The target is an immunity protein 52 domain-containing protein from Burkholderiales, and the sequence used here may be only one domain of it. The binder is a nanobody of 119 residues. Residue numbers run sequentially along each chain as shown.

Target sequence: MVAAFHPAVIEASPDGYFEKQVFDDKPGVGWMLYLPKIITQQQVPEAHALIPVPEAGKRQTGTIIVSVTDAPFSVDNPEHVAIANRIEIRLVDQDLLPAYVDI

Starting binder sequence: QVKLQESGGGLVQPGESLTLSCAVSVRDAKVLQMGWYRQAPGKQREMVASIKSSGKINYLDSVKGRFTVSRDNTKNTVKLQMNSLKPEDTAIYYCNAVVQDGILRIVYWGQGTQVTVSS

Backbone model:
């Protein structure tokens, strides 16, 4: 999906997560969030995975942040929501999460 | 394809009113939030008003009581009623939509419409 289009920011989340994300003026992580930034595990230790885009062997231009990797993300799982929320807060703390106004 | 079409900008005198309208064309997607942002010359773009499909509304503090945002969820149209306009409201006004297409959530922008309040 991400490789076929290059929009600035893409979130992959169930629509029910929209009302549970931390910041009303910024995208959420939910299950996955693509940002056109190089992001390291040290910057976002709460993420279960960080996937470089494009993948290995090429110059990275973006990162897919993955909240949970052991199951599909569920808005009804409070642990999944908590992980996604913590990542959103960390991204703001690291000045990595753009507001909608800046996308 | 998602398309945003704005209308209603123009030149007015202080104290007059304008209504901005934006139609968001989607096929098999939900429009979770629509809103209006503005950018005056030499300033950063700022949120003016937003409205979620749930009905939750946010306003820029300086426009509260003067501006009213509303949406028609069946037509995916957002309107901004701007009363008691002031020269400092002069800006390009942009429509914005947060669209849910399956599991994907993507933000779209209109091309903008000029609002000028002469002094």
């Amino acid at each position: 999906m991400v490789a076929a289009f290059h929009p600035a920011v893409i979130e992959a989340s169930p629509d029910g997560y929209f009302e549970k994300q931390v910041f009303d003026d910024k995208p959420g992580v939910g299950w996955m969030l693509y940002l056109p930034k190089i992001i390291t595990q040290q910057q976002v230790p709460e993420a279960h995975a960080l996937i470089p885009v494009p993948e290995a062997g090429k110059r990275q231009t973006g990162t897919i942040i993955v909240s949970v990797t052991d199951a599909p993300f569920s808005v009804d799982n409070p642990e999944h929501v908590a992980i996604a929320n913590r990542i959103e807060i960390r991204l703001v703390d690291q000045d990595l999460l753009p507001a909608y106004v800046d996308i | 394809q998602v398309k945003l079409q704005e209308s209603g900008g123009g030149l007015v005198q202080p104290g007059e009113s304008l209504t901005l309208s934006c139609a968001v064309s989607v096929r098999d997607a939900k429009v979770l939030q629509m809103g209006w942002y503005r950018q005056a010359p030499g300033k950063q773009r700022e949120m003016v008003a937003s409205i979620k499909s749930s009905g939750k509304i946010n306003y820029l503090d300086s426009v509260k009581g003067r501006f009213t945002v509303s949406r028609d969820n069946t037509k995916n149209t957002v309107k901004l009623q701007m009363n008691s306009l002031k020269p400092e409201d002069t800006a390009i006004y942009y429509c914005n939509a947060v669209v849910q297409d399956g599991i994907l959530r993507i933000v779209y922008w209109g091309q903008g419409t000029q609002v000028t309040v002469s002094s």

The target site combines a strand (Ile10, Glu11, Ala12), the turn that follows it (Ser13, Pro14), a short helix (Asp15, Tyr17, Phe18, Glu19) and the chain's end (Tyr100, Val101, Ile103). It offers exposed backbone, greasy and aromatic patches, and several acids, with Asp24 close by. In the starting pose, the binder's CDR3 lies along the strand and turn, with Arg105 forming a salt bridge to Glu11. CDR1 and CDR2 cover Phe18 and place Lys30 near Asp15, and Lys52 and Lys56 near Asp24. Framework residues Tyr37, Arg45 and Trp109 rest against Val101. The structures and binding outcomes are all computed, and only experiments could confirm them.

According to the structural model, Leu104Arg decreases binding to the target. Position 104 is in CDR3, where the binder's leucine sits against the target's Ala12. The arginine finds no lasting partner, and the whole pose shifts: Lys56 loses its salt bridge to Asp24, Gln100 its hydrogen bond to the backbone of Ser13, and Ile103 its contact with Ala12. New contacts from Gln33 and Met47 near Asp24 do not make up for this. A likely reason is that a long, charged side chain suits a small, nonpolar neighbor poorly. Leu104 stays.

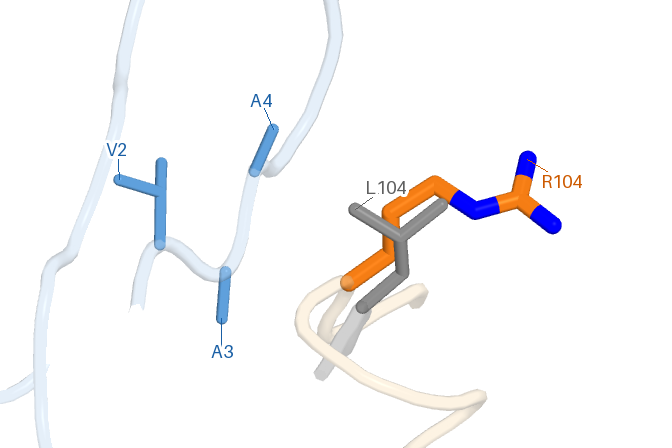
Close-up of Leu104Arg, with the old binder laid onto the new pose: old side chain gray, new one orange, and target residues Val2, Ala3 and Ala4 blue. Here and below, any dashes link polar atoms that lie close in one sampled model; only those that persist from model to model count as bonds in the text.

Record: substitution set Ser54Gly; predicted standing against the parent sequence: underperforms it. Ser54 is in CDR2, at the margin of the interface, where it makes only a slight contact with the target's Glu19. Glycine has no side chain to offer, and even that contact goes. The serine's small polar group may help a little beside an acid, though so slight a contact explains the result only in part. The parent sequence is still the starting binder.

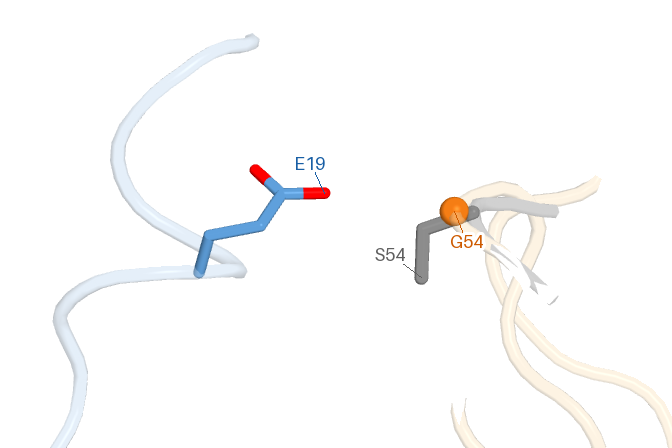
Close-up of Ser54Gly, with target residue Glu19.

As a variant of the parent sequence, Lys52Asn is predicted to be a weaker binder of the target. In CDR2, Lys52 lies over the target's Phe18 and forms a salt bridge with Asp24. Asparagine is shorter and uncharged, so the salt bridge disappears and only a trace of the Phe18 contact is left. Contacts elsewhere thin out too: Gln100 leaves Asp15, Ile103 leaves Ala12, and Arg105 loses its hydrogen bond to the backbone of Pro14. The loss of positive charge beside an acid probably matters most. Lysine is kept.

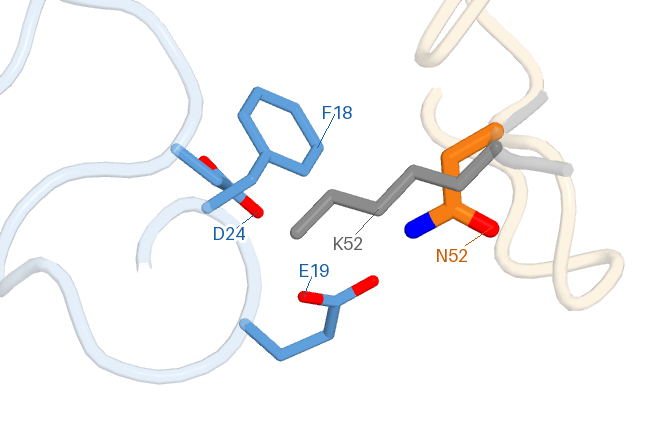
Close-up of Lys52Asn, with target residues Phe18, Glu19 and Asp24.

The Gly102Leu variant should bind the target about as well as the parent sequence. Gly102 is in CDR3 and only grazes the target's Ser13. Leucine is much larger and greasier, yet it also only grazes Ser13, and no other contact changes. The added bulk seems to find nothing to press against, which would fit a neutral result. The edit is not carried forward, and Gly102 stays.

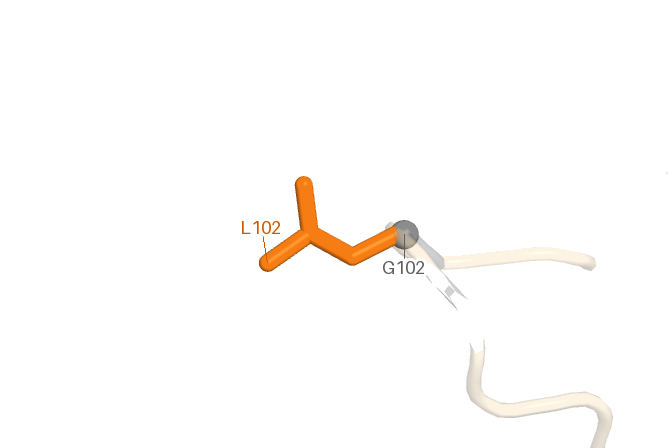
Close-up of Gly102Leu, with no target residue close enough to be drawn.

Of the two, the parent sequence and the Lys52Arg variant, the predicted better binder of the target is the variant. The CDR2 position that asparagine occupied two designs earlier now gets a different basic residue. Lysine covers Phe18 and pairs with Asp24; arginine does both and adds a salt bridge to the target's Glu19. Its broader charged group is probably better able to serve two acids at once. Lys52Arg is carried forward, so the parent sequence now has Arg52.

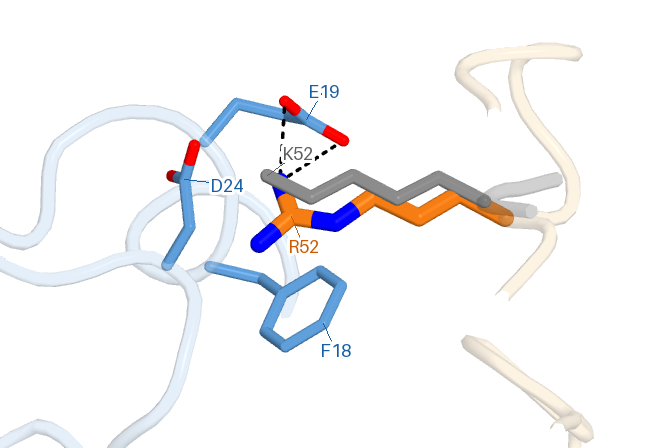
Close-up of Lys52Arg, with target residues Phe18, Glu19 and Asp24.

According to the structural model, Val107Leu increases binding to the target. Val107 is near the end of CDR3 and touches the ring of the target's Tyr100. Leucine keeps that contact and also reaches Ile103, close to the target's C-terminus. The likely gain is extra nonpolar surface buried against two greasy neighbors. This edit is carried forward too, and the parent sequence now has Arg52 and Leu107.

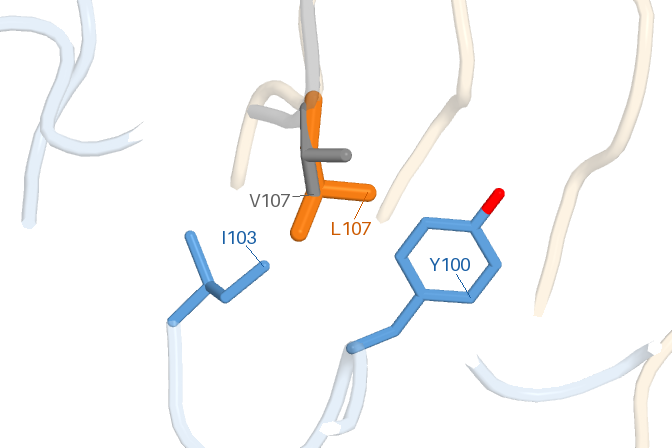
Close-up of Val107Leu, with target residues Tyr100 and Ile103.

Record: substitution set Gln100Lys; predicted standing against the parent sequence: underperforms it by a wide margin. In CDR3, the side chain of Gln100 forms a hydrogen bond to the backbone of the target's Ser13 and rests against Asp15. With lysine, the model no longer settles on a trustworthy pose, so there are no new contacts to compare. A positive charge near Asp15 might have looked favorable, and the contacts cannot say why it fails. Gln100 stays.

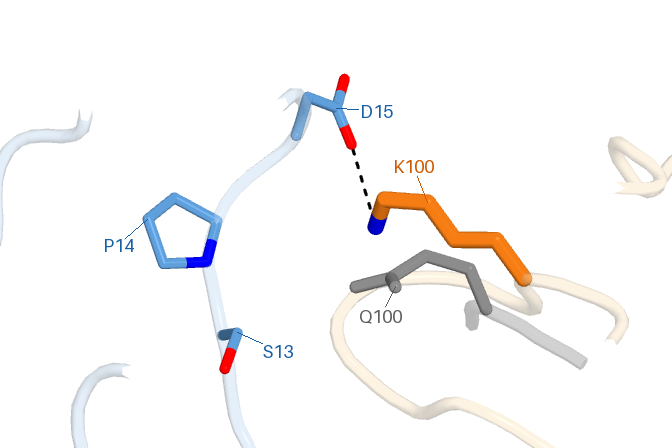
Close-up of Gln100Lys, with target residues Ser13, Pro14 and Asp15.

As a variant of the parent sequence, Leu107Ala is predicted to be a far weaker binder of the target. Leu107, gained in an earlier design, touches both Tyr100 and Ile103. Alanine still meets Tyr100 but is too short to keep Ile103. The shrunken nonpolar surface is a plausible cause, although the size of the drop seems large for one lost contact. Leucine remains at 107.

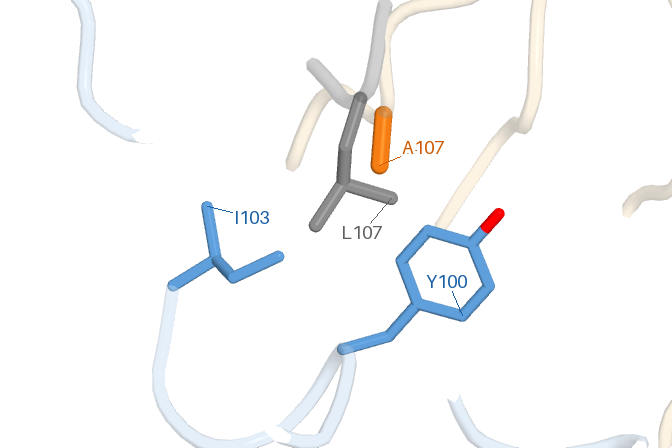
Close-up of Leu107Ala, with target residues Tyr100 and Ile103.

The Gln33Glu variant should bind the target about as well as the parent sequence. Gln33 is in CDR1 and lies against the target's Phe18. Glutamate is nearly the same size and keeps this contact, with no other change listed. The added negative charge brings neither a new partner nor a visible penalty, perhaps because shape matters more than charge at this spot. The edit is not adopted.

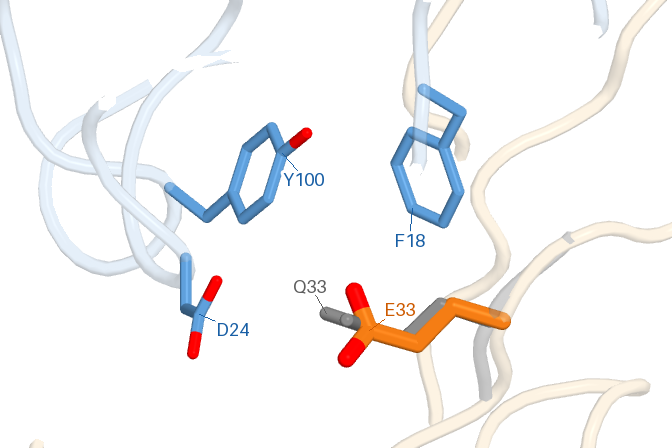
Close-up of Gln33Glu, with target residues Phe18, Asp24 and Tyr100.

Of the two, the parent sequence and the Ile106Gln variant, the predicted better binder of the target is the variant. Ile106 is in CDR3 and makes only slight contact with the target's Pro7 and Ile10. Glutamine settles more firmly against Ile10, and across the interface Arg52 now also lies against Glu19. Glutamine's longer, more flexible side chain may simply reach Ile10 better. Ile106Gln is carried forward, and the parent sequence now has Arg52, Gln106 and Leu107.

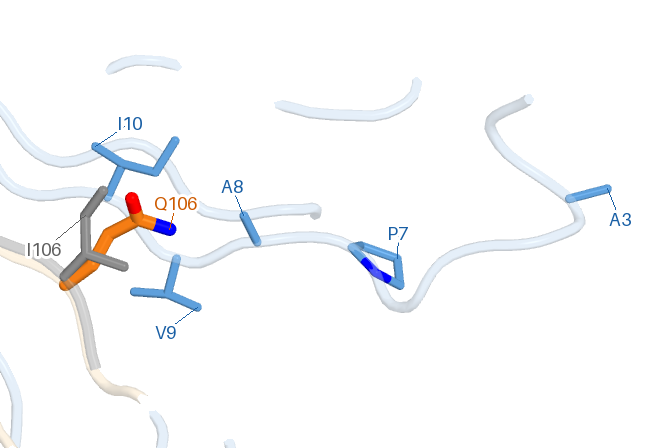
Close-up of Ile106Gln, with target residues Ala3, Pro7, Ala8, Val9 and Ile10.

According to the structural model, Arg105Asn leaves binding to the target nearly unaffected. Arg105 is one of the busiest CDR3 residues: its backbone is hydrogen-bonded to the backbone of Glu11, while its side chain forms a salt bridge with Glu11, touches Phe18 and bonds to the backbone of Pro14. Asparagine gives up the salt bridge and the reach to Phe18 and Pro14, but it keeps the backbone pairing and forms a hydrogen bond to Glu11. Arg52 also gains a hydrogen bond to the backbone of Phe18, though it loses its contact with Glu19, and Gln100 leaves Asp15. The retained links to Glu11 may offset much of the loss. Arginine stays.

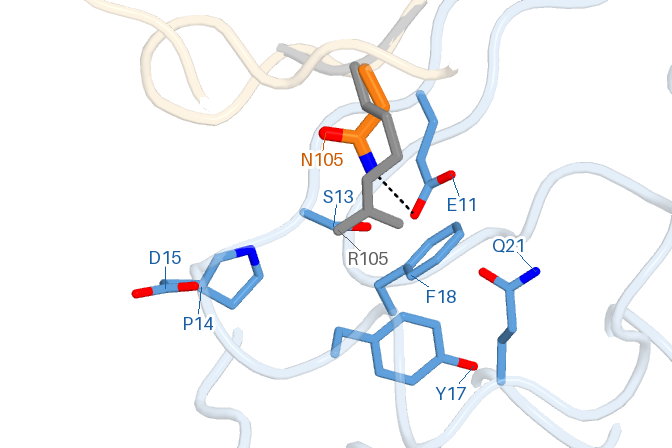
Close-up of Arg105Asn, with target residues Glu11, Ser13, Pro14, Asp15, Tyr17, Phe18 and Gln21.

Record: substitution set Leu104Ile; predicted standing against the parent sequence: about matches it. This is the CDR3 position where arginine was tried first. Leucine sits against Ala12; isoleucine, equally nonpolar and similar in size, does the same and also touches Ile10. The extra contact brings no clear predicted benefit, which suggests that either greasy side chain meets the need here. Leucine is retained.

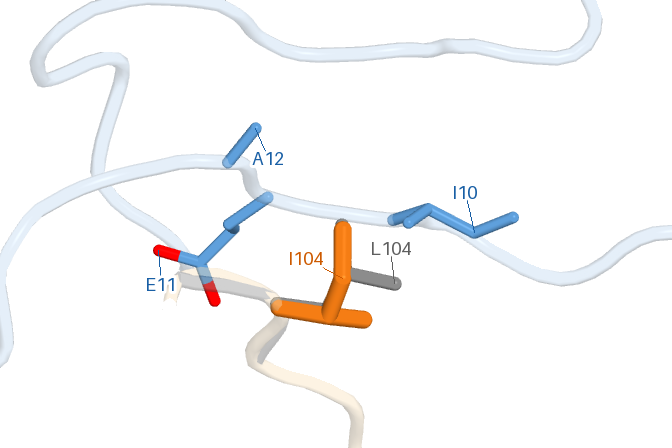
Close-up of Leu104Ile, with target residues Ile10, Glu11 and Ala12.

As a variant of the parent sequence, Leu107Phe is predicted to be a weaker binder of the target. Leu107 bridges Tyr100 and Ile103. Phenylalanine keeps the Tyr100 contact but loses Ile103, as alanine did, despite being much larger. An aromatic ring might be expected to suit a tyrosine, but here its bulk probably fits less well than leucine's branched chain. Leu107 stays.

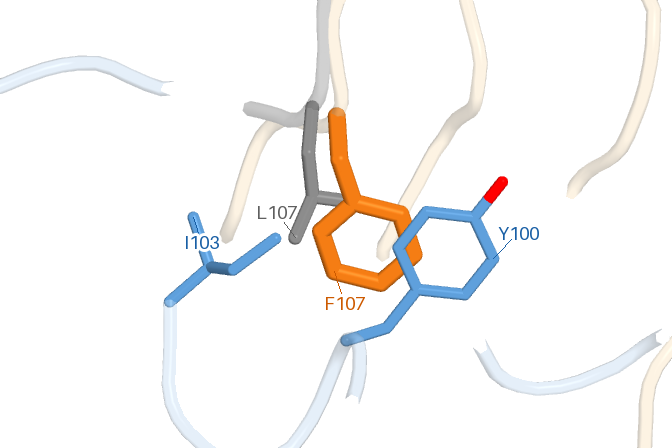
Close-up of Leu107Phe, with target residues Tyr100 and Ile103.

The Gln100Asn variant should bind the target far less tightly than the parent sequence. Asparagine carries the same amide group as glutamine on a shorter side chain. It still rests against Asp15 but loses the hydrogen bond to the backbone of Ser13, and Trp109 drops its contact with Val101. The shorter reach is the probable cause of the lost bond. Gln100 is kept.

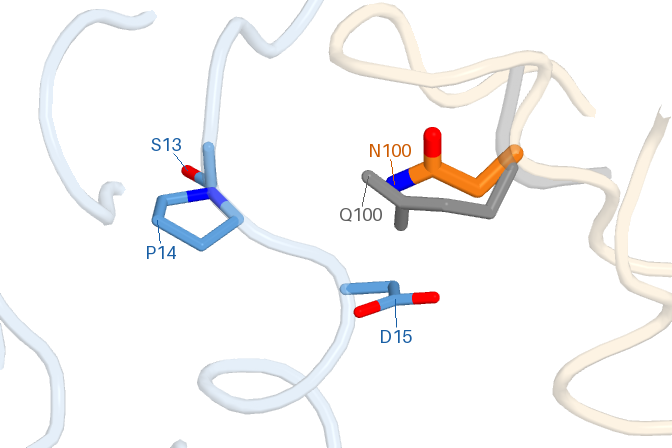
Close-up of Gln100Asn, with target residues Ser13, Pro14 and Asp15.

Of the two, the parent sequence and the Ile103Ser variant, the predicted better binder of the target is neither, as they come out about level. Ile103 is in CDR3, and in the parent sequence its one listed link is a hydrogen bond from its backbone to the backbone of the target's Ser13. Serine keeps that bond. Since the link does not depend on the side chain, a small polar residue may serve as well as a greasy one. Isoleucine remains.

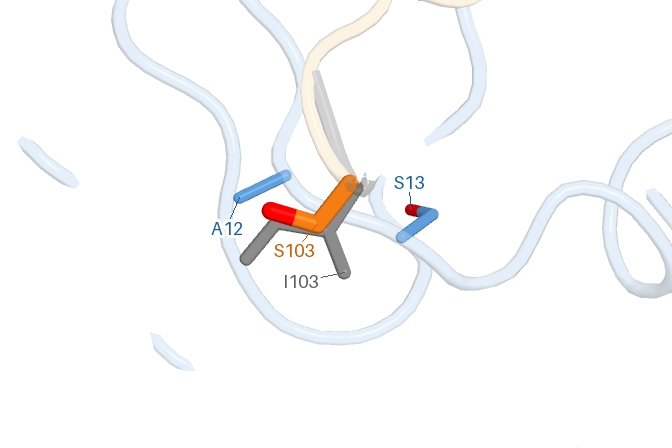
Close-up of Ile103Ser, with target residues Ala12 and Ser13.

According to the structural model, Gln33Pro greatly decreases binding to the target. Glutamate was neutral at this CDR1 position, and proline, like both, still touches Phe18. The losses lie elsewhere: Arg52 leaves the surface of Glu19, Ser54 loses its hydrogen bond to Glu19, and Val98 leaves Phe18. Proline restricts the backbone, so it may disturb how the neighboring loops sit. Gln33 is kept.

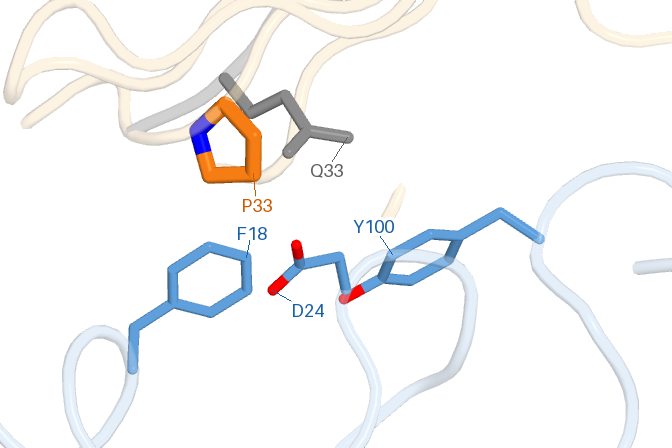
Close-up of Gln33Pro, with target residues Phe18, Asp24 and Tyr100.

The best design overall is therefore the parent sequence with Lys52Arg, Ile106Gln and Val107Leu, predicted to bind far better than the starting binder.

Final binder sequence: QVKLQESGGGLVQPGESLTLSCAVSVRDAKVLQMGWYRQAPGKQREMVASIRSSGKINYLDSVKGRFTVSRDNTKNTVKLQMNSLKPEDTAIYYCNAVVQDGILRQLYWGQGTQVTVSS

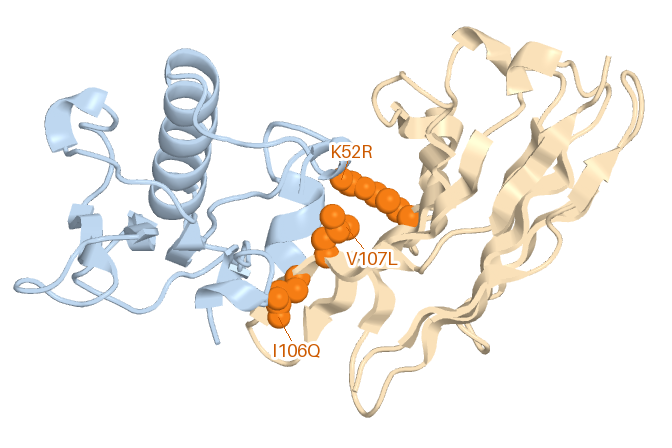
The whole final complex, with the target pale blue, the binder pale orange, and the side chains that differ from the start shown as orange spheres.

Taken together, the predictions favor a binder that answers this target's acids with positive charge and its greasy patches with well-sized nonpolar side chains. At position 52, a long basic residue suits Phe18, Glu19 and Asp24: arginine is favored over lysine, and the short, neutral asparagine is disfavored. At 107, leucine is the best of four, reaching both Tyr100 and Ile103, where valine, alanine and phenylalanine hold only Tyr100. At 104, a nonpolar residue, leucine or isoleucine, fits beside Ala12, and arginine should be avoided.

Position 100 appears the least forgiving. Glutamine reaches the backbone of Ser13, while asparagine and lysine are both far worse, the latter for reasons the contacts leave open. At 106, glutamine is favored over isoleucine, on the evidence of a single swap. At 33, glutamine or glutamate will do, but proline should be avoided. Serine is preferred to glycine at 54, beside Glu19.

Other positions are more tolerant. Leucine at 102 adds nothing, serine at 103 keeps the backbone link to Ser13, and asparagine at 105 roughly holds its own by staying bonded to Glu11. Lys30 and Lys56, facing Asp15 and Asp24, and the framework residues around Val101 also support the modelled interface, but no edit here tests them directly.